# Designing a nanobody against a Pseudomonas beta-ketoacyl synthase-like protein

The target is a beta-ketoacyl synthase-like N-terminal domain-containing protein from Pseudomonas.

Target sequence: MLNNSTSPGFGHFQSDNTNKAPTLNFKIQDNRCDPLVSVALKALEGALSNTGESERSLQTAIFSVTDTGCQHHAKRVIDALATMRPRQAFFARGSAIMLSTYSSMAIGSHGPCLSMSGRGTAIALVLNLAKHFLTKGDCHRIILLCADQIDGALKASAVYFSSANTGEIDNLIEYSLDTDNVGLYAESIIQSFFSRENLV

Starting nanobody, numbered sequentially rather than by an antibody scheme: QVQLQESGGGLVQPGGSLRLSCAASGFTDSIKAMRWYRQAPGEEREFVAFILIRSGRTNYADSVKGRFTISRDNGKNTLYLQMNSLKPEDTAVYFCVAPIPNEAASWGQGTQVTVSS

Predicted complex (target, then binder):
């Protein structure tokens, strides 16, 4: 009997200092990644806290959604262009795909990576794709990573899905497309859906 | 802030029925969805039932489909979980959870359901 109702892994992290990266347990080869990427990696550590070591080798797809992008390095690109001193590394580090690629490197998995924008609609699209990958068996693990800069803070939420969680995927799709939620930042949608405050 | 309080748990024989209630207070207009979870000792928490408040769309865990029904009262301050054809495997603490846009989700304290002869 298939049980698809277990809770997915979830992590959330917020930093009020947009220029300072949090301390990570992951080893990062390049410590000059965008602060939003670092905040997302911290959220990912939380989402994976209950997973075993054998899951590190699983074929994993990493789907990220950001509506604000990596603003720290985007601003550095603009400033460098304004002073006629462009730096190619700033362009790369400002790319939203870095949310997914740094996460793939951090967990040692080389499955598909995707980054999108589009708030609740983007979440629903990537989650339908996640269900497809899990159902076909192309991947055994899906990570959804939502990260945004909101009101001066860097915020990220990470969710780990397997075939045991497809019921929660359906619930999150319906939640994300609801008219009250679809226009919110992607990170806000995910954070509100999974947060566990008030259990004491 | 939204406060949730579950009630209606208890001891019931296999095949019996219970109705759980989740009373919401505080800023209840901010509640857009509700979930029921359950957790048995030593096990992971699992999803049971989901409802979008305005549309009324529902979803259920496969293990409870056809036996459990989530609903709400006309005043919309109380949500229910009607549990029929109960089995020993349904024994758990049941929690209601209300996701709130732009805020942390609210959780109740839980109510114990025990199904045994």
């Amino acid at each position: 009997m298939l049980n698809n109702s277990t809770s997915p892994g979830f992590g959330h992290f917020q930093s009020d200092n947009t220029n300072k990266a949090p301390t990570l347990n992951f080893k990062i080869q390049d410590n000059r990644c965008d602060p939003l990427v670092s905040v997302a990696l911290k959220a990912l550590e939380g989402a994976l806290s209950n997973t075993g070591e054998s899951e590190r080798s699983l074929q994993t797809a990493i789907f990220s959604v950001t509506d604000t992008g990596c603003q720290h390095h985007a601003k550095r690109v603009i400033d460098a262009l304004a002073t006629m001193r462009p730096r190619q590394a700033f362009f790369a580090r400002g790319s939203a795909i870095m949310l997914s690629t740094y996460s793939s490197m951090a967990i040692g998995s080389h499955g598909p990576c995707l980054s999108m924008s589009g708030r609740g609609t983007a979440i629903a699209l990537v989650l339908n794709l996640a269900k497809h990958f899990l159902t076909k068996g192309d991947c055994h693990r899906i990570i959804l990573l939502c990260a945004d800069q909101i009101d001066g803070a860097l915020k990220a939420s990470a969710v780990y899905f397997s075939s045991a969680n497809t019921g929660e995927i359906d619930n999150l799709i319906e939640y994300s497309l609801d008219t009250d939620n679809v226009g919110l930042y992607a990170e806000s949608i995910i954070q509100s859906f999974f947060s566990r405050e008030n259990l004491v | 802030q939204v406060q949730l309080q579950e009630s209606g748990g208890g001891l019931v024989q296999p095949g019996g029925s219970l109705r759980l209630s989740c009373a919401a207070s505080g800023f209840t207009d901010s509640i857009k969805a509700m979930r029921w979870y359950r957790q048995a000792p030593g096990e992971e928490r699992e999803f049971v039932a989901f409802i979008l408040i305005r549309s009324g769309r529902t979803n259920y865990a496969d293990s409870v489909k056809g036996r459990f029904t989530i609903s709400r009262d006309n005043g919309k301050n109380t949500l229910y979980l009607q549990m029929n054809s109960l089995k020993p495997e349904d024994t758990a603490v049941y929690f209601c959870v209300a996701p709130i846009p732009n805020e942390a989700a609210s959780w109740g304290q839980g109510t114990q359901v025990t199904v045994s002869s």

All structures and binding outcomes here are computed predictions, not measurements.

## The CDR1 and CDR3 loops

Round 1 makes two mutations in the binder, Arg35 to Tyr in CDR1 and Pro101 to Tyr in CDR3. Arg35 forms a salt bridge with target Glu168, lies against target Phe193 and hydrogen-bonds to its backbone. Pro101 only grazes target Tyr175, Asn181, Leu184 and Ser192.

The predicted outcome for binding is a large decline, and the starting design remains the running best. The variant cannot be placed reliably on the target. Losing the salt bridge or reshaping CDR3 could each be responsible, and this round cannot separate them.

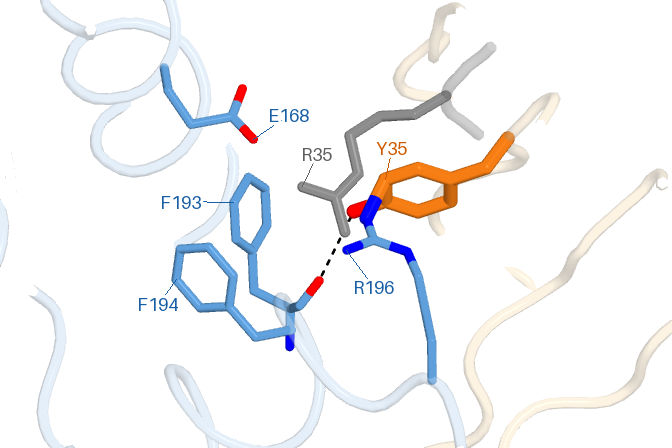
Arg35 to Tyr is shown near target Glu168, Phe193, Phe194 and Arg196, with the old side chain gray, the new one orange and target residues blue. Throughout, dashed lines are the polar contacts of just the one model drawn; the text counts only contacts that most of the models share.

Round 2 mutates Glu103 to Trp in CDR3, where the glutamate brushes target Gln191 and Ser192. Grafting this mutation onto the running best loosens its predicted grip, so it is dropped. No dependable binding arrangement emerges, leaving no contacts to explain the loss.

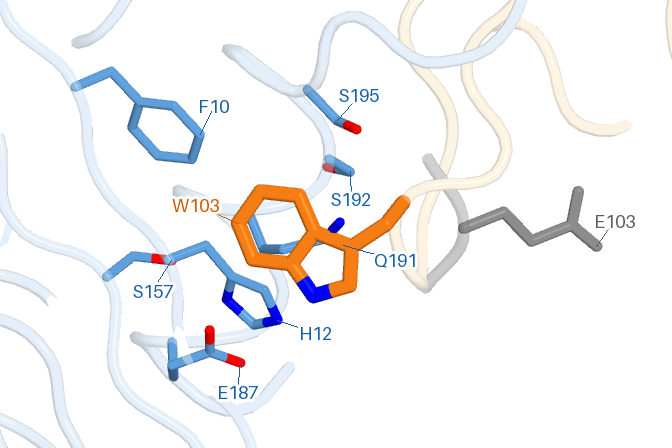
Glu103 to Trp is overlaid on the earlier design's pose, near target residues including Glu187, Gln191, Ser192 and Ser195.

Round 3 changes Arg35 to Lys, altering the binder's partner for target Glu168 and Phe193. This variant is expected to bind less strongly, and arginine stays.

Lysine keeps the hydrogen bond to the target Phe193 backbone but loses the salt bridge and the packing. In the binder's framework, Tyr37 stops packing against target Glu168, and Phe47 loses its contacts with target Ser5. Positive charge alone seems insufficient: arginine's longer side chain ends in a flat guanidinium group that can engage several partners at once.

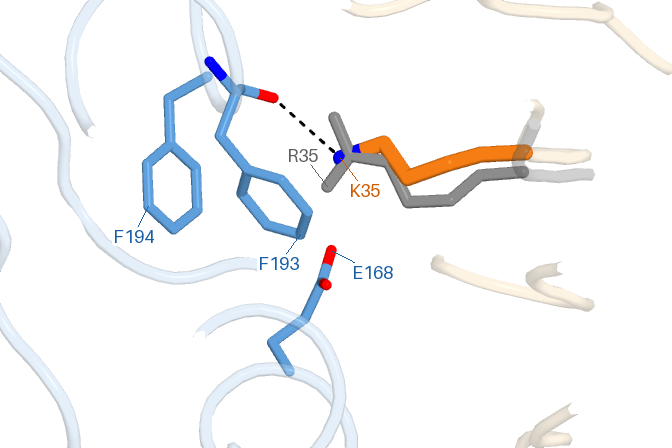
Arg35 to Lys is shown beside target Glu168, Phe193 and Phe194.

Round 4 mutates Glu103 to Leu, at the binder position that skims target Gln191 and Ser192. Judged against the running best, the variant's modelled hold is firmer, and Leu103 is carried forward.

Leucine touches the same two residues just as lightly, while binder Leu52 loses its packing against target Asp178. The mutation removes a negative charge, but the contacts do not explain the gain.

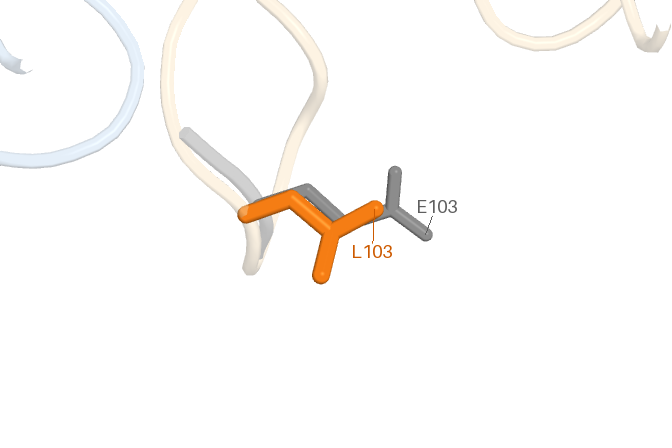
Glu103 to Leu is shown with no target residue close enough to draw.

## Along CDR3

Round 5 changes binder Ile100 to Val. The isoleucine makes only glancing contact with target Tyr175 and Ser192. Predicted affinity is far lower than that of the running best, and Ile100 is retained.

Valine keeps both light contacts. Binder Asn102 even gains a hydrogen bond to target Ser188, Ala105 settles against target Ser195, and Arg45 is no longer close to the like-charged target Arg196. None of this accounts for the decline. Isoleucine's extra methyl group may help support the loop's own shape.

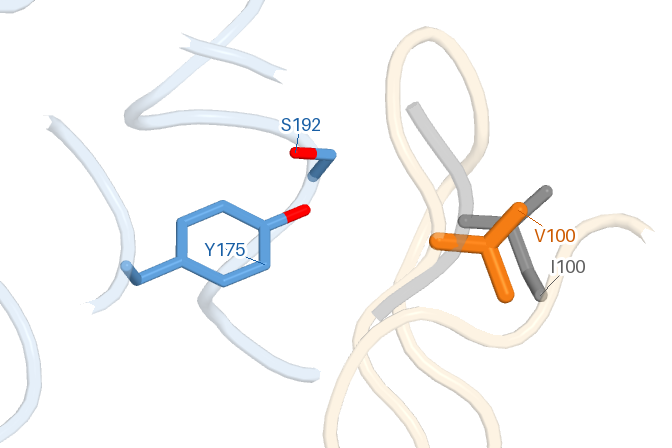
Ile100 to Val is shown with target Tyr175 and Ser192.

In round 6 the change to the binder is Pro101 to Met, replacing a ring that grazes target Tyr175, Asn181, Leu184 and Ser192. The computed outcome is a large decline in binding, so proline stays. The model finds no reliable placement for the variant. Proline restricts backbone rotation, and a flexible methionine may leave CDR3 less well organized for binding.

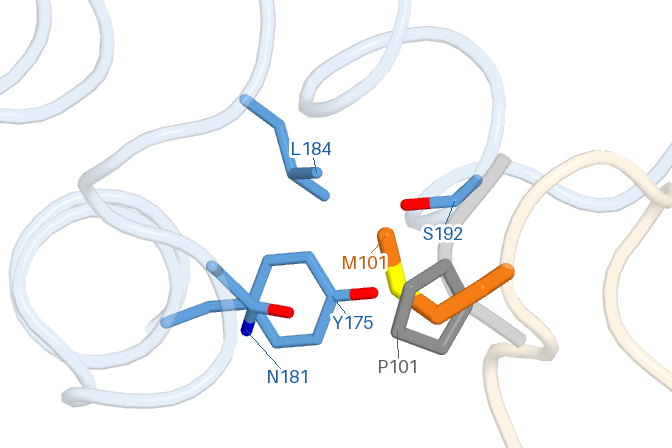
Pro101 to Met is shown among target Tyr175, Asn181, Leu184 and Ser192.

Round 7 mutates binder Asn102 to Gly. The asparagine lightly touches target Leu184, Ser188 and Ser192. Adding this mutation to the running best improves its predicted grip, and Gly102 is kept alongside Leu103.

Glycine only skims target Ser188 and Ser192, but CDR2 gains packing, with Phe50 against target Glu174 and Leu52 against target Asp178. Glycine allows backbone angles that are costly for other residues, so it may ease the turn after Pro101 and let the whole binder sit more snugly.

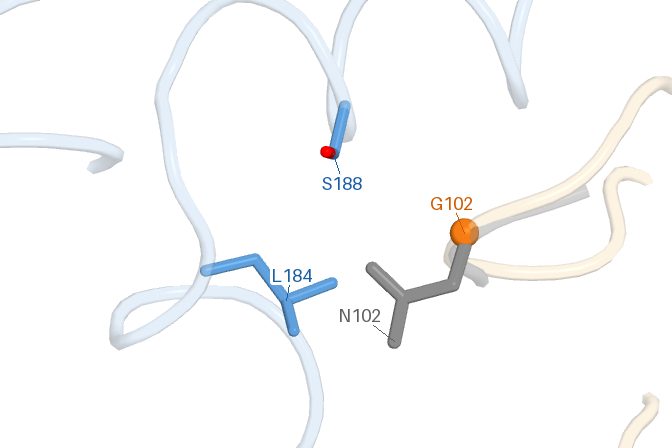
Asn102 to Gly is shown near target Leu184 and Ser188.

Round 8 changes Ala105 to Pro, toward the end of CDR3. The alanine's backbone hydrogen-bonds to the backbones of target Ser192, Ser195 and Glu197. The variant is predicted to bind less strongly and is set aside.

Proline rests against target Ser192 and Phe194 but makes none of those hydrogen bonds. Binder Pro101 gains packing with target Leu184, while Ala104 loses it with target Ser195 and Glu197, and Phe50 with target Glu174. Proline has no amide hydrogen to donate, and its ring probably disrupts the pairing of the two backbones.

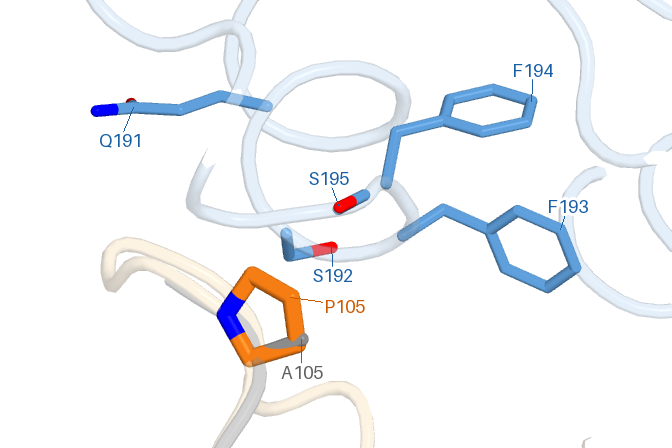
Ala105 to Pro is shown along target residues Gln191 through Ser195.

Round 9 tries binder Pro101 to Tyr by itself, where the proline still brushes target Tyr175, Asn181, Leu184 and Ser192. Against the running best, the variant's predicted hold is far looser, and it is discarded.

Its position on the target is uncertain. As with methionine, losing proline's backbone constraint is a plausible cause, perhaps compounded by bulk. This mutation could have been enough to cause the decline in round 1, although that does not show Tyr35 to be harmless.

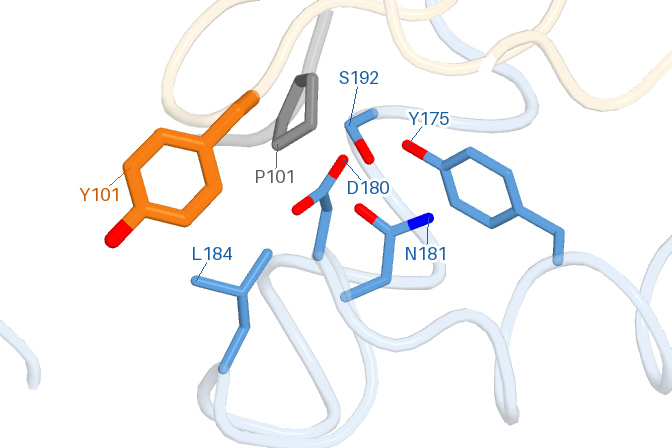
Pro101 to Tyr is shown with target Tyr175, Asp180, Asn181, Leu184 and Ser192.

Round 10 mutates binder Leu103 to Arg, replacing a side chain in marginal contact with target Gln191 and Ser192. Computed affinity is similar to that of the running best, which keeps leucine. Arg103 forms a hydrogen bond to target Ser192, but it runs from backbone to backbone. The charged side chain finds no partner, suggesting that it points largely toward solvent.

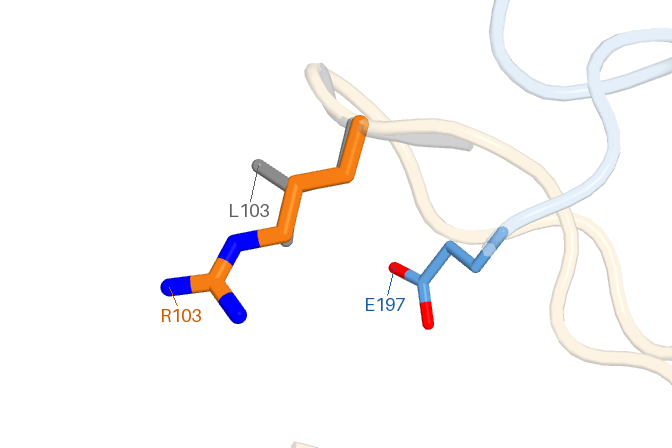
Leu103 to Arg is shown near target Glu197.

## CDR2 and CDR3 around target Glu174 and Tyr175

Round 11 makes two changes to the binder, Arg57 to Lys in CDR2 and Pro99 to Ala in CDR3. Arg57 forms a salt bridge with target Glu174, and Pro99 lies against target Tyr175 and Phe193. The predicted outcome is an improvement in binding, and both mutations join the running best.

Lys57 preserves the salt bridge and also packs against target Glu174, while Ala99 keeps only the contact with target Tyr175. Binder Tyr37 loses its packing with target Glu168, and Ala105 its backbone bonds to target Ser192 and Glu197. A closer fit of lysine or a more relaxed base for CDR3 could outweigh these losses, but neither mutation can be credited alone.

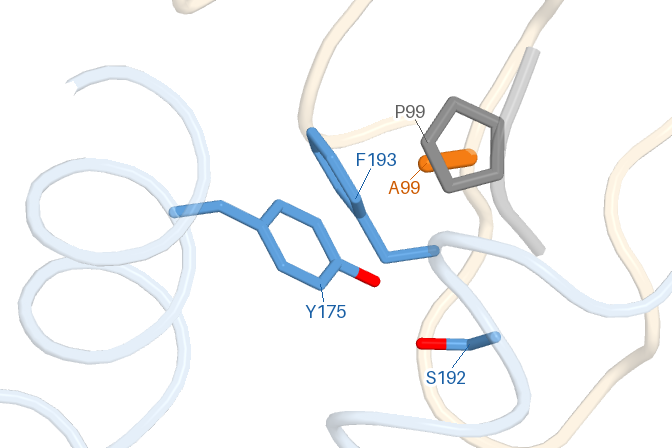
Pro99 to Ala is shown beside target Tyr175, Ser192 and Phe193.

Round 12 changes binder Leu103 to Trp, again at the fringe of target Gln191 and Ser192. Grafting it onto the running best leaves the modelled grip about the same, and leucine remains.

Tryptophan makes the same faint contacts, and binder Tyr37 regains its packing with target Glu168. The large ring apparently finds little to bury itself against. Tryptophan falls behind glutamate in round 2 yet matches leucine here, which suggests that its effect depends on the surrounding sequence.

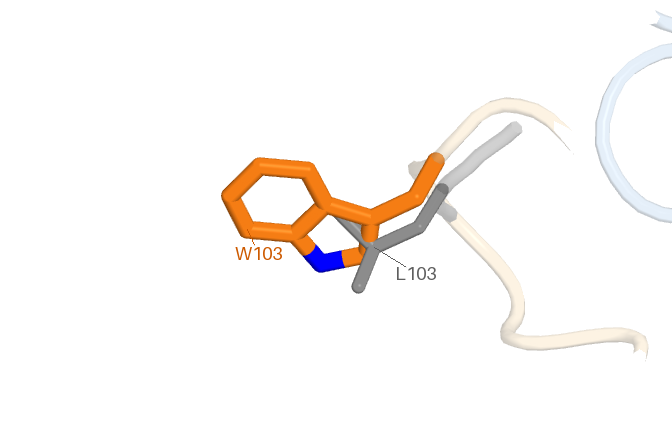
Leu103 to Trp appears without any target residue near enough to be drawn.

Round 13 mutates binder Lys57 to His. The lysine both packs against target Glu174 and pairs with its charge. The variant is expected to bind much less strongly, so Lys57 stays.

Histidine still lies against target Glu174 but forms no salt bridge, and binder Phe47 loses its backbone hydrogen bond to target Ser5. Histidine is shorter and mostly uncharged at neutral pH. Since arginine and lysine both make the bridge, the position probably needs a positive charge on a long side chain.

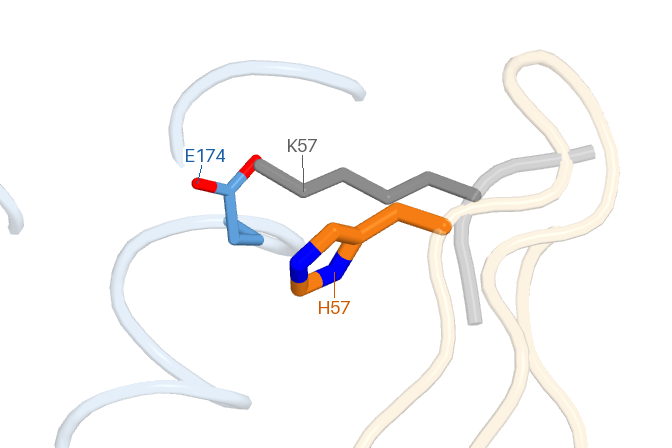
Lys57 to His is shown next to target Glu174.

Round 14 changes Phe50 to Ile in CDR2, where the aromatic ring now sits against target Asn171 and Phe193. Compared with the running best, the variant's computed hold is far looser, and it is rejected.

The model cannot settle on a bound arrangement. Phenylalanine spans two target residues far apart in sequence, and the shorter, branched isoleucine probably cannot fill that space despite being hydrophobic.

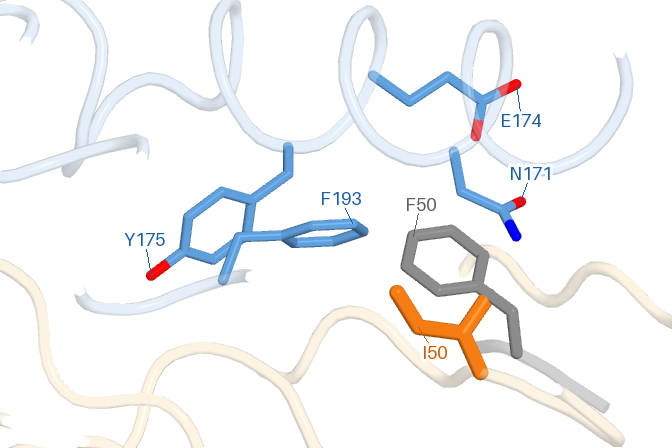
Phe50 to Ile is shown among target Asn171, Glu174, Tyr175 and Phe193.

Round 15 mutates binder Phe50 to Tyr, adding a hydroxyl to the ring that meets target Asn171 and Phe193. Predicted affinity is far lower than for the running best, and phenylalanine is retained.

Again there is no trustworthy placement. The hydroxyl may crowd the site or be buried without a hydrogen-bonding partner. Together, the two substitutions suggest a site that selects for both phenylalanine's shape and its nonpolar tip.

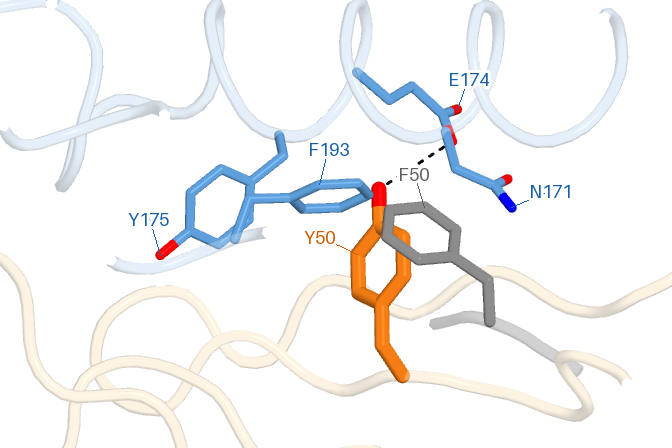
Phe50 to Tyr is shown with target Asn171, Glu174, Tyr175 and Phe193.

## The middle of CDR3

In round 16 the binder receives Pro101 to Glu. In the running best, this proline now rests against target Leu184. The predicted outcome is a decline in binding, and the mutation is not kept.

Glutamate makes no consistent contact with the target, although binder Tyr37 recovers its packing with target Glu168. A carboxylate is a poor partner for leucine, but methionine and tyrosine also lose ground here. The likely common cause is the loss of proline's compact, constraining ring.

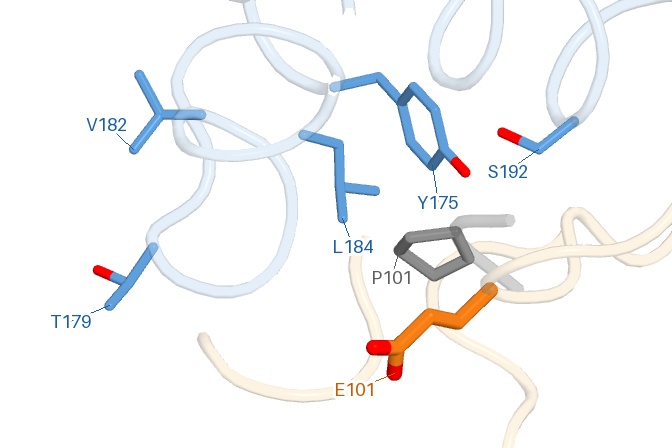
Pro101 to Glu is shown near target Tyr175, Thr179, Val182, Leu184 and Ser192.

Round 17 combines two binder mutations, Ile100 to Pro and Leu103 to Ser. Ile100 grazes target Tyr175 and Ser192, and Leu103 grazes target Gln191 and Ser192. Grafting the pair onto the running best greatly loosens its predicted grip, so neither is adopted.

The complex is too uncertain to assign contacts, and the two effects cannot be separated. The sensitivity of position 100 in round 5 makes a loop distorted by consecutive prolines plausible, but serine may also contribute.

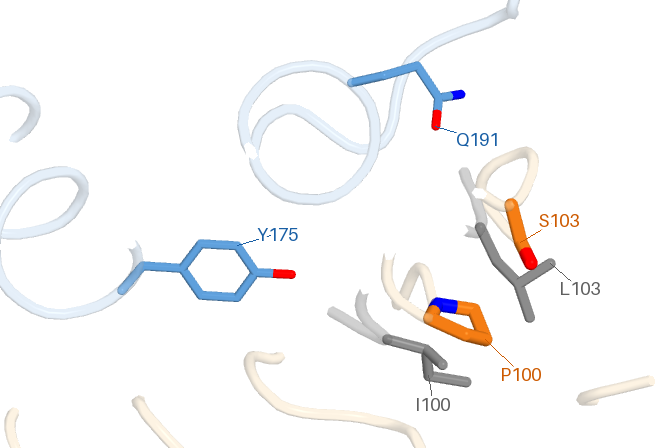
Ile100 to Pro and Leu103 to Ser are shown with target Tyr175 and Gln191.

## The whole interface

The overall best design comes from round 11. It carries Arg57 to Lys, Pro99 to Ala, Asn102 to Gly and Glu103 to Leu. Its interface is modelled with confidence, and it is predicted to bind far better than the starting nanobody.

Final sequence: QVQLQESGGGLVQPGGSLRLSCAASGFTDSIKAMRWYRQAPGEEREFVAFILIRSGKTNYADSVKGRFTISRDNGKNTLYLQMNSLKPEDTAVYFCVAAIPGLAASWGQGTQVTVSS

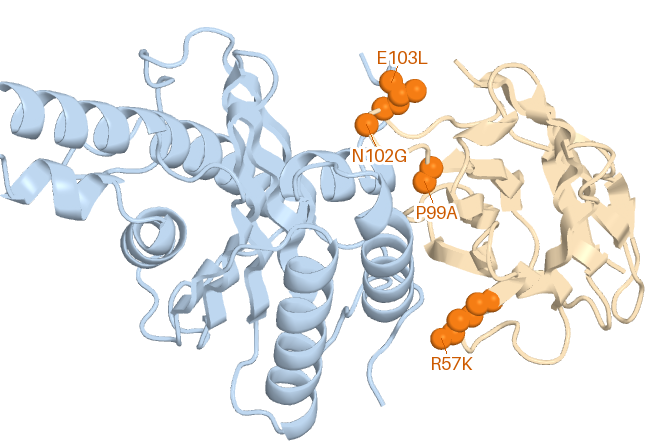
The final complex is shown with the target pale blue, the binder pale orange and the side chains that differ from the start as orange spheres.

The predictions favor a binder that meets two acidic target residues with long, positive side chains: Arg35 for target Glu168 and Lys57 for target Glu174. Lysine is a poor substitute at position 35, as is histidine at 57. At position 50 they favor phenylalanine over isoleucine or tyrosine, set against target Asn171 and Phe193.

Around these positions, binder Ala33, Leu52 and Ala99 offer nonpolar surfaces to target Tyr175, while Tyr37 and Asn59 hydrogen-bond to target Glu168 and Asn171, respectively. Framework residues Arg45 to Phe47 meet target Ser5 and Ser7, and Trp107 lies against target Arg196. Apart from position 99, these contacts are untested by mutation.

In CDR3, the predictions appear to favor preserving loop shape over adding bulk. That means keeping Ile100 and Pro101 despite their modest contacts, placing glycine at 102, and avoiding proline at 105, where the backbone pairs with target Ser195. Position 103 is more permissive in designs that carry Gly102, with leucine, arginine and tryptophan giving similar predicted binding.